The target today is polynucleotide kinase, and we follow a ranked series of variants of a nanobody designed against it. All the structures and effects on binding you will meet are computed predictions, not laboratory measurements.

Here is the target sequence: MGWIGVDLDGTLAQYKSGQGSAIGKPVPQMAKRVTTWCKEKKEVRIFTARAETLKGRRDVERWLKDNGFPALVVTNIKDSDMSELWDDKAIRVVKNSGQPCKGCAGNSQFHHTESQSFLTNC

And here is the starting design: EVQLVESGGGLVQAGGSLRLSCAASGFTFSGSVMGWYRQAPGKQRVVVASILNIFYIEYPDSVKGRFTISRDNAKNTVYLQMNSLKPEDTAVYYCAKELLYDDGAVDHWGQGTQVTVSS

Backbone model:
């Protein structure tokens, strides 16, 4: 059984430039989604660069508790059991094609502009 | 030992309001699923509100808009605000700790508090 990776800053927690190490308030729609998955017995892990340090991991664990989430695993390690990744910085690549999906192609800072008519749907 | 202690029940006229409280101890309260159930005379015990956090709150249609569940994790307390009370709301109200992963399953019950709504 796989786990759902959910990024913190900009995905589950609101993020503003210049906030330093502070973690923003939960993003309501994403928080509802995560809470619903937990009630459905789906394994959710917070996948965040903050887990790089013990302090960062503890800060995220405290934030989860303060906002009423169940105790979720906090990690910066991707393994073969991750089934999905939810992340505001992700560009989804269509399997085995090397191409971003249509929905993501225009969002990349680094991707060359292509005609949308030739890209595969997300 | 899990303990759930309800308070705030009593007699109230129809159209009135009551606020129930449930003090919880013996388990990690934040991140737990808490609920309020009621049992009218001769009837089965049924859920009237369930809460995990502010993003996961459920009510049956019979009380939606009139009842509000809330919690204070710093005080290990769950509340039920009951407004616009009707005689059919007369019941014993129970605080419950539910299992997180097993919808409808209750791990522990409180002793119950009587609510009586007169016409």
């Amino acid at each position: 059984m796989g786990w759902i990776g959910v990024d913190l800053d900009g995905t589950l927690a609101q993020y503003k430039s210049g906030q330093g190490s502070a973690i923003g308030k939960p993003v309501p729609q994403m928080a509802k989604r995560v809470t619903t998955w937990c009630k459905e017995k789906k394994e959710v892990r917070i996948f965040t660069a903050r887990a790089e340090t013990l302090k960062g991991r503890r800060d995220v664990e405290r934030w989860l508790k303060d906002n009423g989430f169940p105790a979720l695993v906090v990690t910066n390690i991707k393994d073969s059991d991750m089934s999905e990744l939810w992340d505001d910085k992700a560009i989804r690549v269509v399997k085995n094609s090397g191409q971003p999906c249509k929905g993501c192609a225009g969002n990349s800072q680094f991707h060359h502009t292509e005609s949308q008519s030739f890209l595969t749907n997300c | 030992e899990v303990q759930l202690v309800e308070s705030g029940g009593g007699l109230v006229q129809a159209g009135g309001s009551l606020r129930l409280s449930c003090a919880a101890s013996g388990f990690t309260f934040s991140g737990s699923v808490m609920g309020w159930y009621r049992q009218a005379p001769g009837k089965q015990r049924v859920v009237v509100a369930s809460i995990l956090n502010i993003f996961y709150i459920e009510y049956p249609d019979s009380v939606k808009g009139r009842f509000t569940i809330s919690r204070d994790n710093a005080k290990n307390t769950v509340y039920l605000q009951m407004n616009s009370l009707k005689p059919e709301d007369t019941a014993v109200y129970y605080c419950a700790k539910e299992l997180l992963y097993d919808d409808g399953a209750v791990d522990h019950w409180g002793q119950g508090t009587q609510v009586t709504v007169s016409s």

The nanobody sits across target helices and their neighboring loops. In its CDR2 loop, Leu52, Phe55 and Tyr56 lie along the helix that carries the target's Thr35 and Lys39, while Asn53 hydrogen-bonds to target Thr35 and Gly68. From CDR1, Ser30 reaches the backbone of target Lys65. From CDR3, Leu100 touches target Pro70, Tyr101 touches target Lys41, and Asp103 forms a salt bridge with target Lys39. Each variant is built on the best design so far, beginning with this one.

## Design 1: L52W and Y101R

L52W enlarges a leucine resting on target Thr35, Lys39 and Pro70, and Y101R replaces the ring against target Lys41 with a positive side chain. If the binder takes on both, its predicted engagement with the target will likely be severely impaired, so we keep the start. No reliable pose emerges. Crowding or charge repulsion could be responsible.

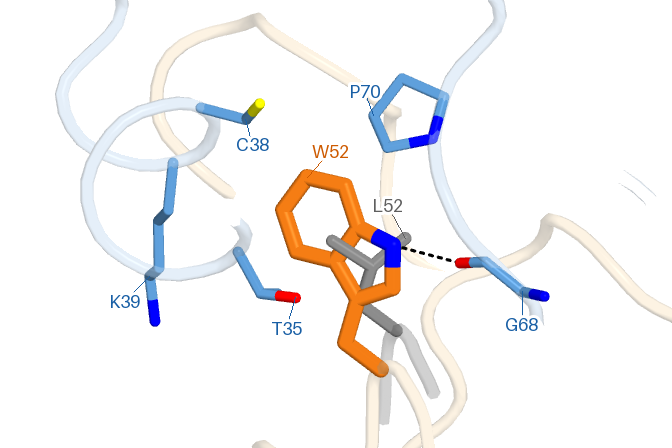
Here is L52W near target Thr35, Lys39 and Pro70, with the old side chain gray, the new one orange and target residues blue. These views use one predicted model apiece and draw its polar contacts as dashes; the text counts only contacts that most of the models share.

## Design 2: L52W

Now take L52W alone, at the same contact with target Thr35, Lys39 and Pro70. It appears highly detrimental to predicted binding and is dropped. The binder again has no trustworthy placement, so tryptophan is enough to do the damage, perhaps through its bulk.

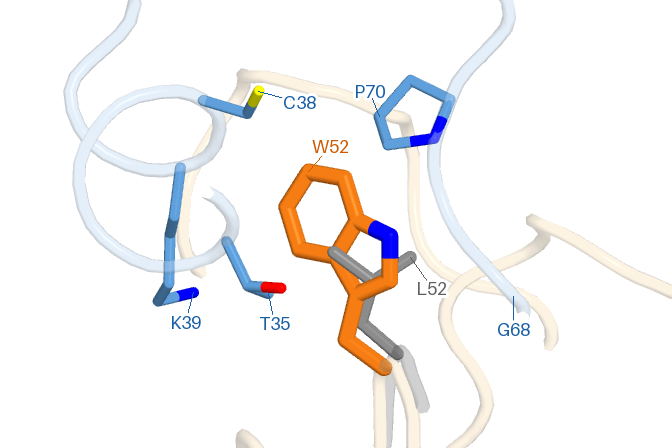
L52W is shown with target Thr35, Cys38, Lys39 and Pro70.

## Design 3: Y101G

Y101G removes the CDR3 side chain that leans on target Lys41. It seems to enhance predicted affinity, and we carry it forward.

The backbone of Gly101 now hydrogen-bonds with target Lys39, including a backbone-to-backbone bond, and binder Val33 meets that lysine too. Binder Leu100 leaves target Pro70 for Lys39 and Lys41, and binder Asp103 gives up its salt bridge. Glycine's small size and flexibility probably let the loop draw closer.

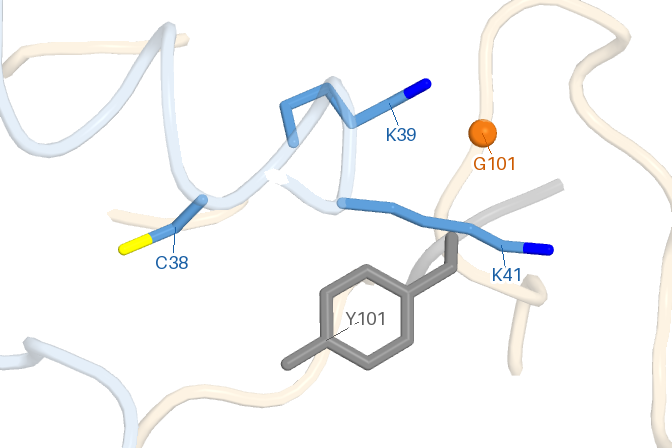
Y101G is shown beside target Cys38, Lys39 and Lys41.

## Design 4: I54K

I54K puts a charge on a CDR2 position that has no lasting contact with the target. With this edit, engagement is expected to be preserved, and the best design so far keeps its isoleucine. The lysine finds no stable partner either, which probably explains the indifference.

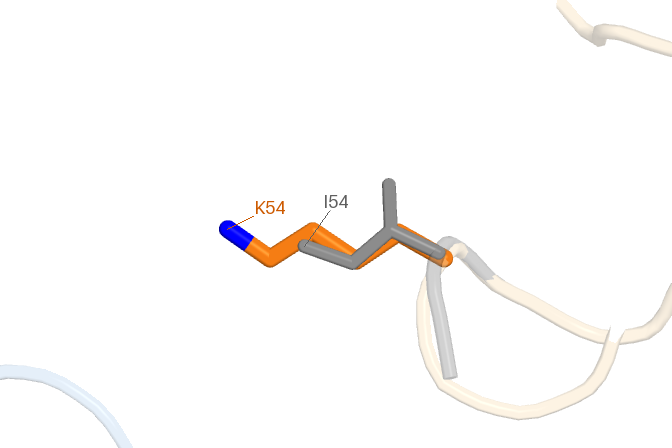
I54K is shown with no target residue near enough to draw.

## Design 5: S30N and L100E

S30N alters the serine bonded to the backbone of target Lys65, and L100E makes an acid of the leucine against target Lys39 and Lys41. The pair appears very harmful to modelled binding, and we leave it behind. The pose is uncertain. An acid near lysines sounds attractive, but leucine may be exploiting their nonpolar stems; the asparagine could equally be at fault.

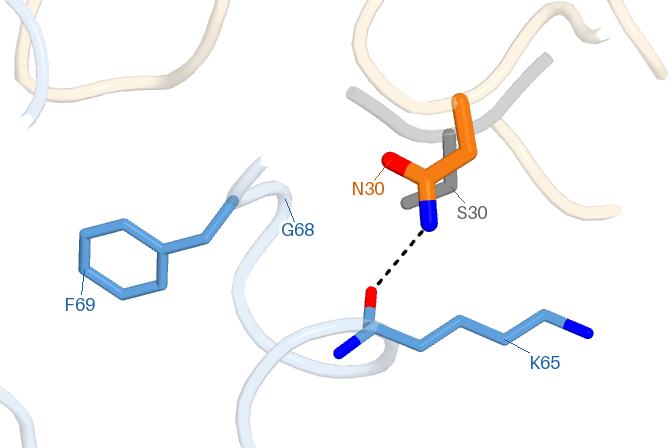
S30N is shown near target Lys65, Gly68 and Phe69.

## Design 6: Y56K and D102K

Y56K replaces the ring lying on target Thr35 and Lys39, while D102K reverses a negative charge close to target Glu40. Together they seem to diminish predicted affinity sharply, so neither stays. We get no dependable pose. Any relief of repulsion near the target's glutamate may be outweighed by losing the ring.

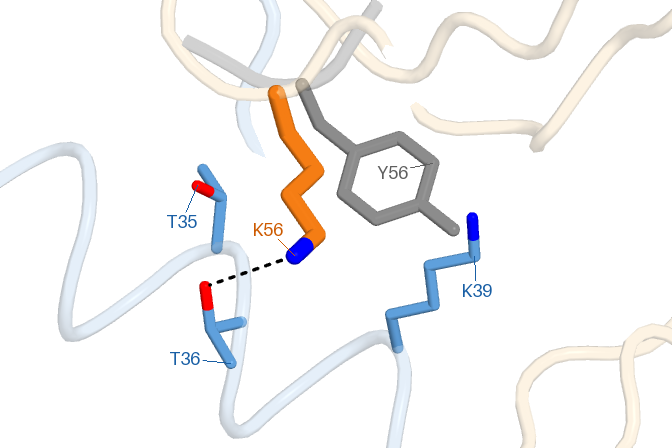
Y56K is shown with target Thr35, Thr36 and Lys39.

## Design 7: V33L and L52W

V33L lengthens the CDR1 valine on target Lys39, and L52W enlarges the leucine on target Thr35. If the binder adopts both, its engagement is predicted to be greatly impaired, and we set them aside.

Leu33 keeps the lysine contact, and Trp52 touches target Thr35, Cys38, Lys39 and Pro70. These broader contacts do not explain the loss, although it agrees with tryptophan's earlier showing.

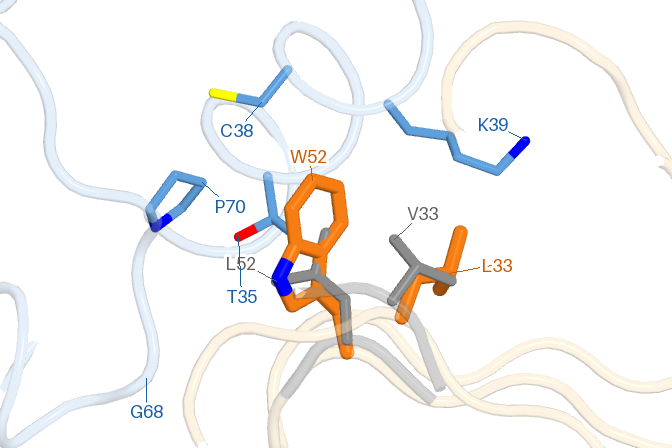
L52W and V33L are shown with target Thr35, Cys38, Lys39 and Pro70.

## Design 8: Y56R

Y56R swaps the tyrosine on target Thr35 and Lys39 for arginine. This appears strongly detrimental to computed binding, so tyrosine stays. The binder cannot be placed with confidence. We might suspect the missing ring, or a positive charge brought near the target's lysine.

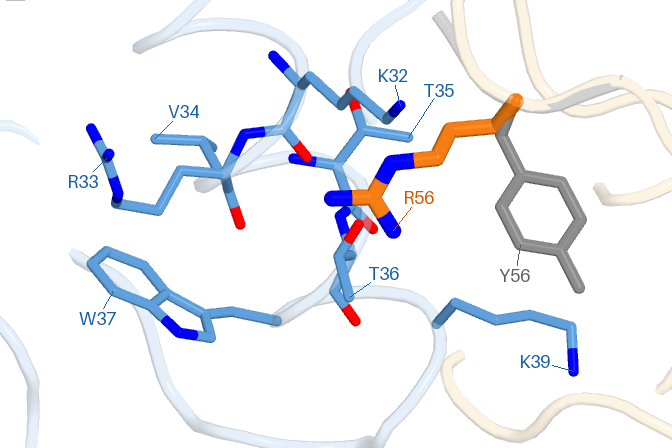
Y56R is laid onto the earlier design's pose, near target Lys32, Thr35 and Lys39.

## Design 9: Y56E

Y56E brings the opposite charge to that contact with target Thr35 and Lys39. It seems to reduce predicted affinity steeply and is discarded, with the pose unresolved. Since both charges fare badly, the simplest inference is that the tyrosine's packing against the helix matters.

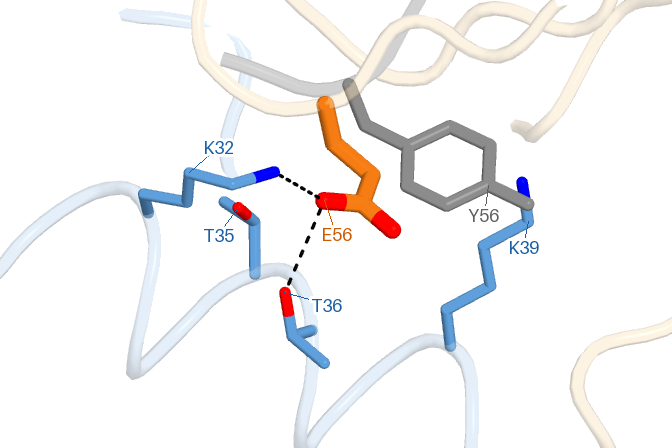
Y56E is shown beside target Lys32, Thr35, Thr36 and Lys39.

## Design 10: G31N and G101W

G31N adds a side chain where CDR1 grazes target Gly68, Phe69 and Pro70. G101W adds a large one where the CDR3 backbone bonds to target Lys39. With both, engagement is expected to suffer badly, so the glycines remain. No convincing pose results. Tryptophan plausibly blocks the backbone's close approach, though we cannot separate the two edits.

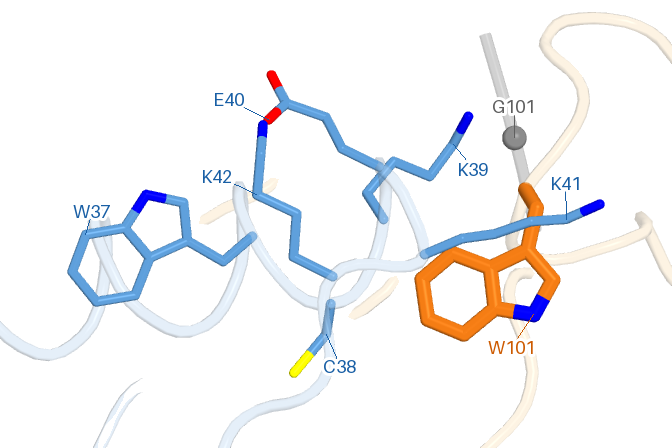
G101W is laid onto the earlier design's pose, near target Lys39, Glu40 and Lys41.

## Design 11: S30I and G101Y

S30I removes the hydroxyl at the contact with target Lys65, and G101Y restores tyrosine where glycine bonds to target Lys39. The combination appears very damaging to predicted binding and is dropped. Its placement is unreliable. We have already seen glycine outrank tyrosine here, and isoleucine may add a cost of its own.

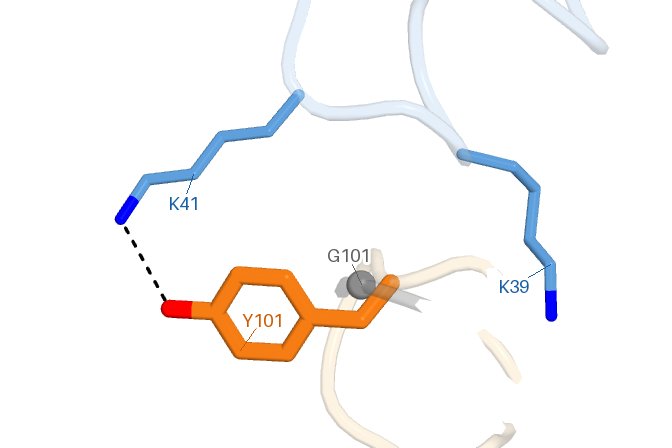
G101Y is shown with target Lys39 and Lys41.

## Design 12: N53Q and F55W

N53Q lengthens the asparagine bridging target Thr35 and the Gly68 backbone. F55W enlarges the ring on target Pro26, Pro28, Ala31 and Lys32. These edits seem to lower modelled affinity greatly, and we pass over them. The pose is in doubt. A longer amide could misalign the hydrogen bonds, but this pair alone cannot assign blame.

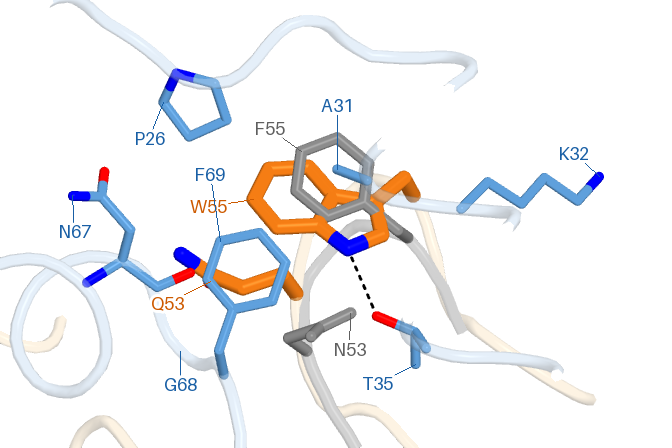
F55W and N53Q are shown with target Pro26, Ala31, Lys32, Thr35 and Gly68.

## Design 13: G31H and F55V

G31H places a ring where the binder brushes target Gly68 through Pro70, and F55V shrinks the side chain on target Pro26, Pro28, Ala31 and Lys32. If the binder takes these on, its computed engagement will likely be much weaker, so we keep neither. No clear pose forms. Valine may leave the patch underfilled, or histidine may crowd the target's loop.

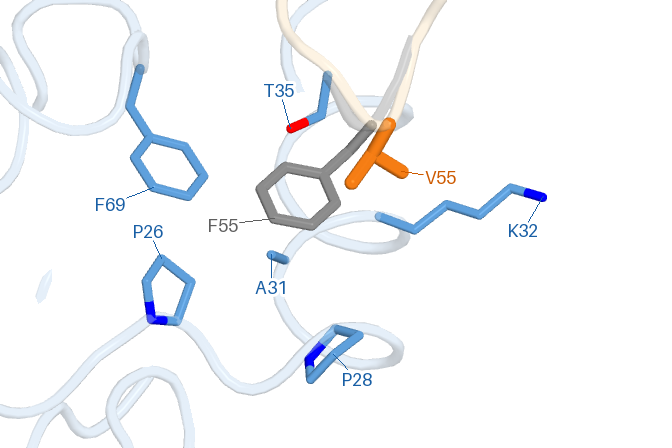
F55V is laid onto the earlier design's pose, near target Pro26, Pro28, Ala31 and Lys32.

## Design 14: V33L and L52F

V33L again extends the valine on target Lys39, this time with L52F at the leucine on target Thr35. The pair appears inconsequential for predicted binding, and the best design so far is unchanged.

Leu33 stays on the lysine, while Phe52 reaches target Thr35, Lys39 and Pro70. Only binder position 52 differs from design 7, which suggests there is room for a single ring, whereas tryptophan's double ring fits poorly.

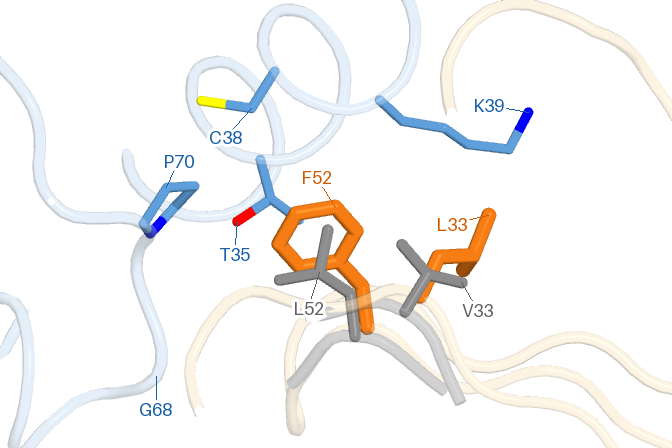
L52F and V33L are shown with target Thr35, Lys39 and Pro70.

## Design 15: S30T and D102P

S30T adds a methyl group to the serine bonded to target Lys65, and D102P replaces the acid near target Glu40 with proline. They seem to raise predicted affinity substantially, and both join Y101G in the best design so far.

Thr30 trades the hydrogen bond for packing against target Lys65 and Gly68. Pro102 only skims target Lys39 and Glu40, and binder Leu52 regains target Lys39. The gain could come from removing repulsion, stiffening CDR3 or improving CDR1 packing, so neither edit gets sole credit.

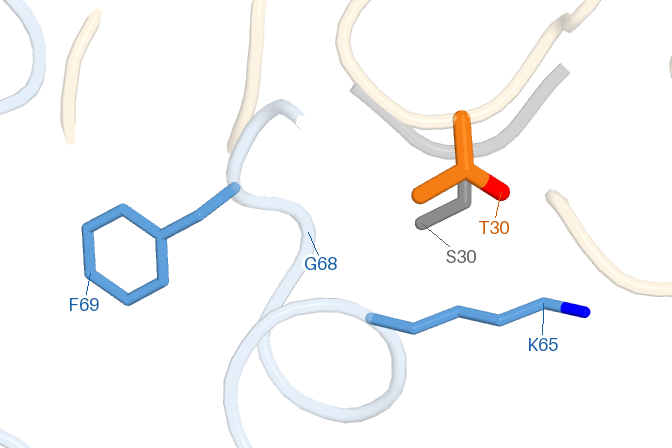
S30T is shown beside target Lys65, Gly68 and Phe69.

## Design 16: N53L and F55S

N53L removes the amide bonded to target Thr35 and Gly68. F55S removes the ring, which now lies on target Pro26, Ala31, Lys32 and Phe69. With these edits, engagement is predicted to fall drastically, and they go no further. There is no credible pose. Leucine's side chain cannot hydrogen-bond and serine covers little surface, so either loss could matter.

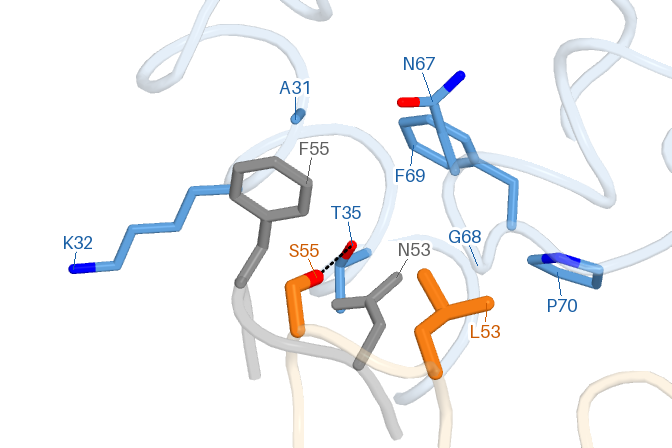
N53L and F55S are shown with target Ala31, Lys32, Thr35, Gly68 and Phe69.

## Design 17: V33L and F55W

V33L extends a valine that now only just reaches target Lys39, and F55W widens the ring on target Pro26, Ala31, Lys32 and Phe69. The pair appears beneficial to predicted binding, and we carry both forward.

Leu33 settles against the lysine, Trp55 adds target Thr35 to the ring's contacts, and binder Leu52 picks up target Pro70. Fuller packing is the likely reason, though neither edit is isolated. Suspicion in design 12 now shifts toward N53Q, bearing in mind that the background differs.

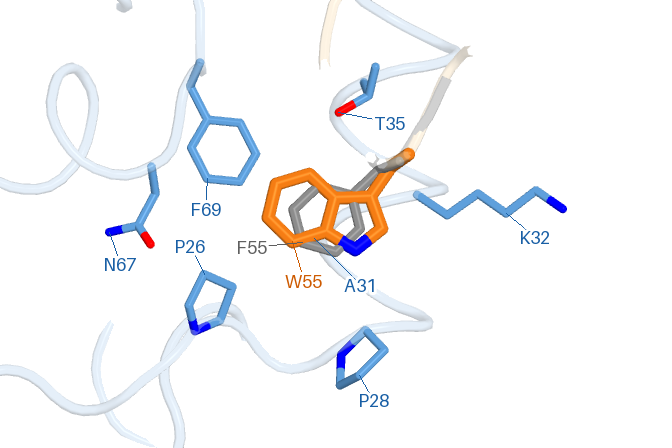
F55W is shown among target Pro26, Ala31, Lys32, Thr35 and Phe69.

## Design 18: L33N and L100I

L33N makes the side chain on target Lys39 polar, and L100I moves the branch point of the leucine on target Lys39 and Lys41. They seem to diminish computed affinity severely, so both leucines stay.

The new residues keep the same partners, and binder Tyr56 even adds target Thr36, so the contacts do not account for the drop. Polarity or shape may matter against those lysine stems.

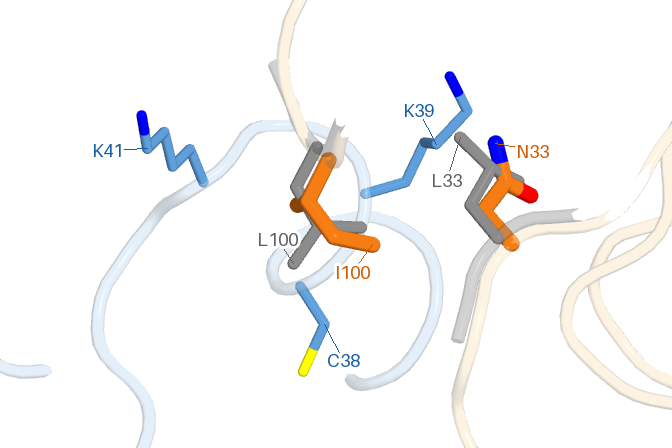
L100I and L33N are shown with target Cys38, Lys39 and Lys41.

## What this target wants

The overall best is design 17, carrying S30T, V33L, F55W, Y101G and D102P. It is predicted to bind far better than the start, and its interface is modelled with confidence.

Here is its sequence: EVQLVESGGGLVQAGGSLRLSCAASGFTFTGSLMGWYRQAPGKQRVVVASILNIWYIEYPDSVKGRFTISRDNAKNTVYLQMNSLKPEDTAVYYCAKELLGPDGAVDHWGQGTQVTVSS

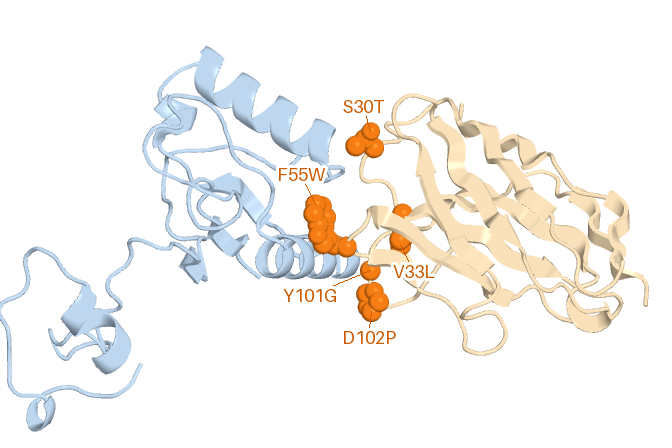
The whole final complex is shown with the target pale blue, the binder pale orange and side chains that differ from the start as orange spheres.

The predictions favor a CDR2 that fits closely around target Thr35. That means leucine at binder position 52, with phenylalanine apparently tolerated, and asparagine at 53 to bridge target Thr35 and the Gly68 backbone. It also means a large aromatic at binder position 55, over target Pro26, Ala31, Lys32 and Phe69, and tyrosine at 56. Binder position 54 makes no steady contact and accepts lysine.

Around target Lys39 and Lys41, they favor nonpolar packing from the binder's Leu33 and Leu100, with Gly101 offering backbone hydrogen bonds. They also favor, as a pair, binder Thr30 against target Lys65 and Gly68, and Pro102 in place of an acid near target Glu40.

In the binder, they argue against tryptophan at 52, a charged replacement at 56 and bulk at 101. More tentatively, because those edits come in pairs, they discourage shrinking 55, replacing Asn53, enlarging Gly31, or making 33 or 100 polar. Although this surface is rich in lysines, the predictions favor well-sized side chains and backbone hydrogen bonds over simply adding opposite charges.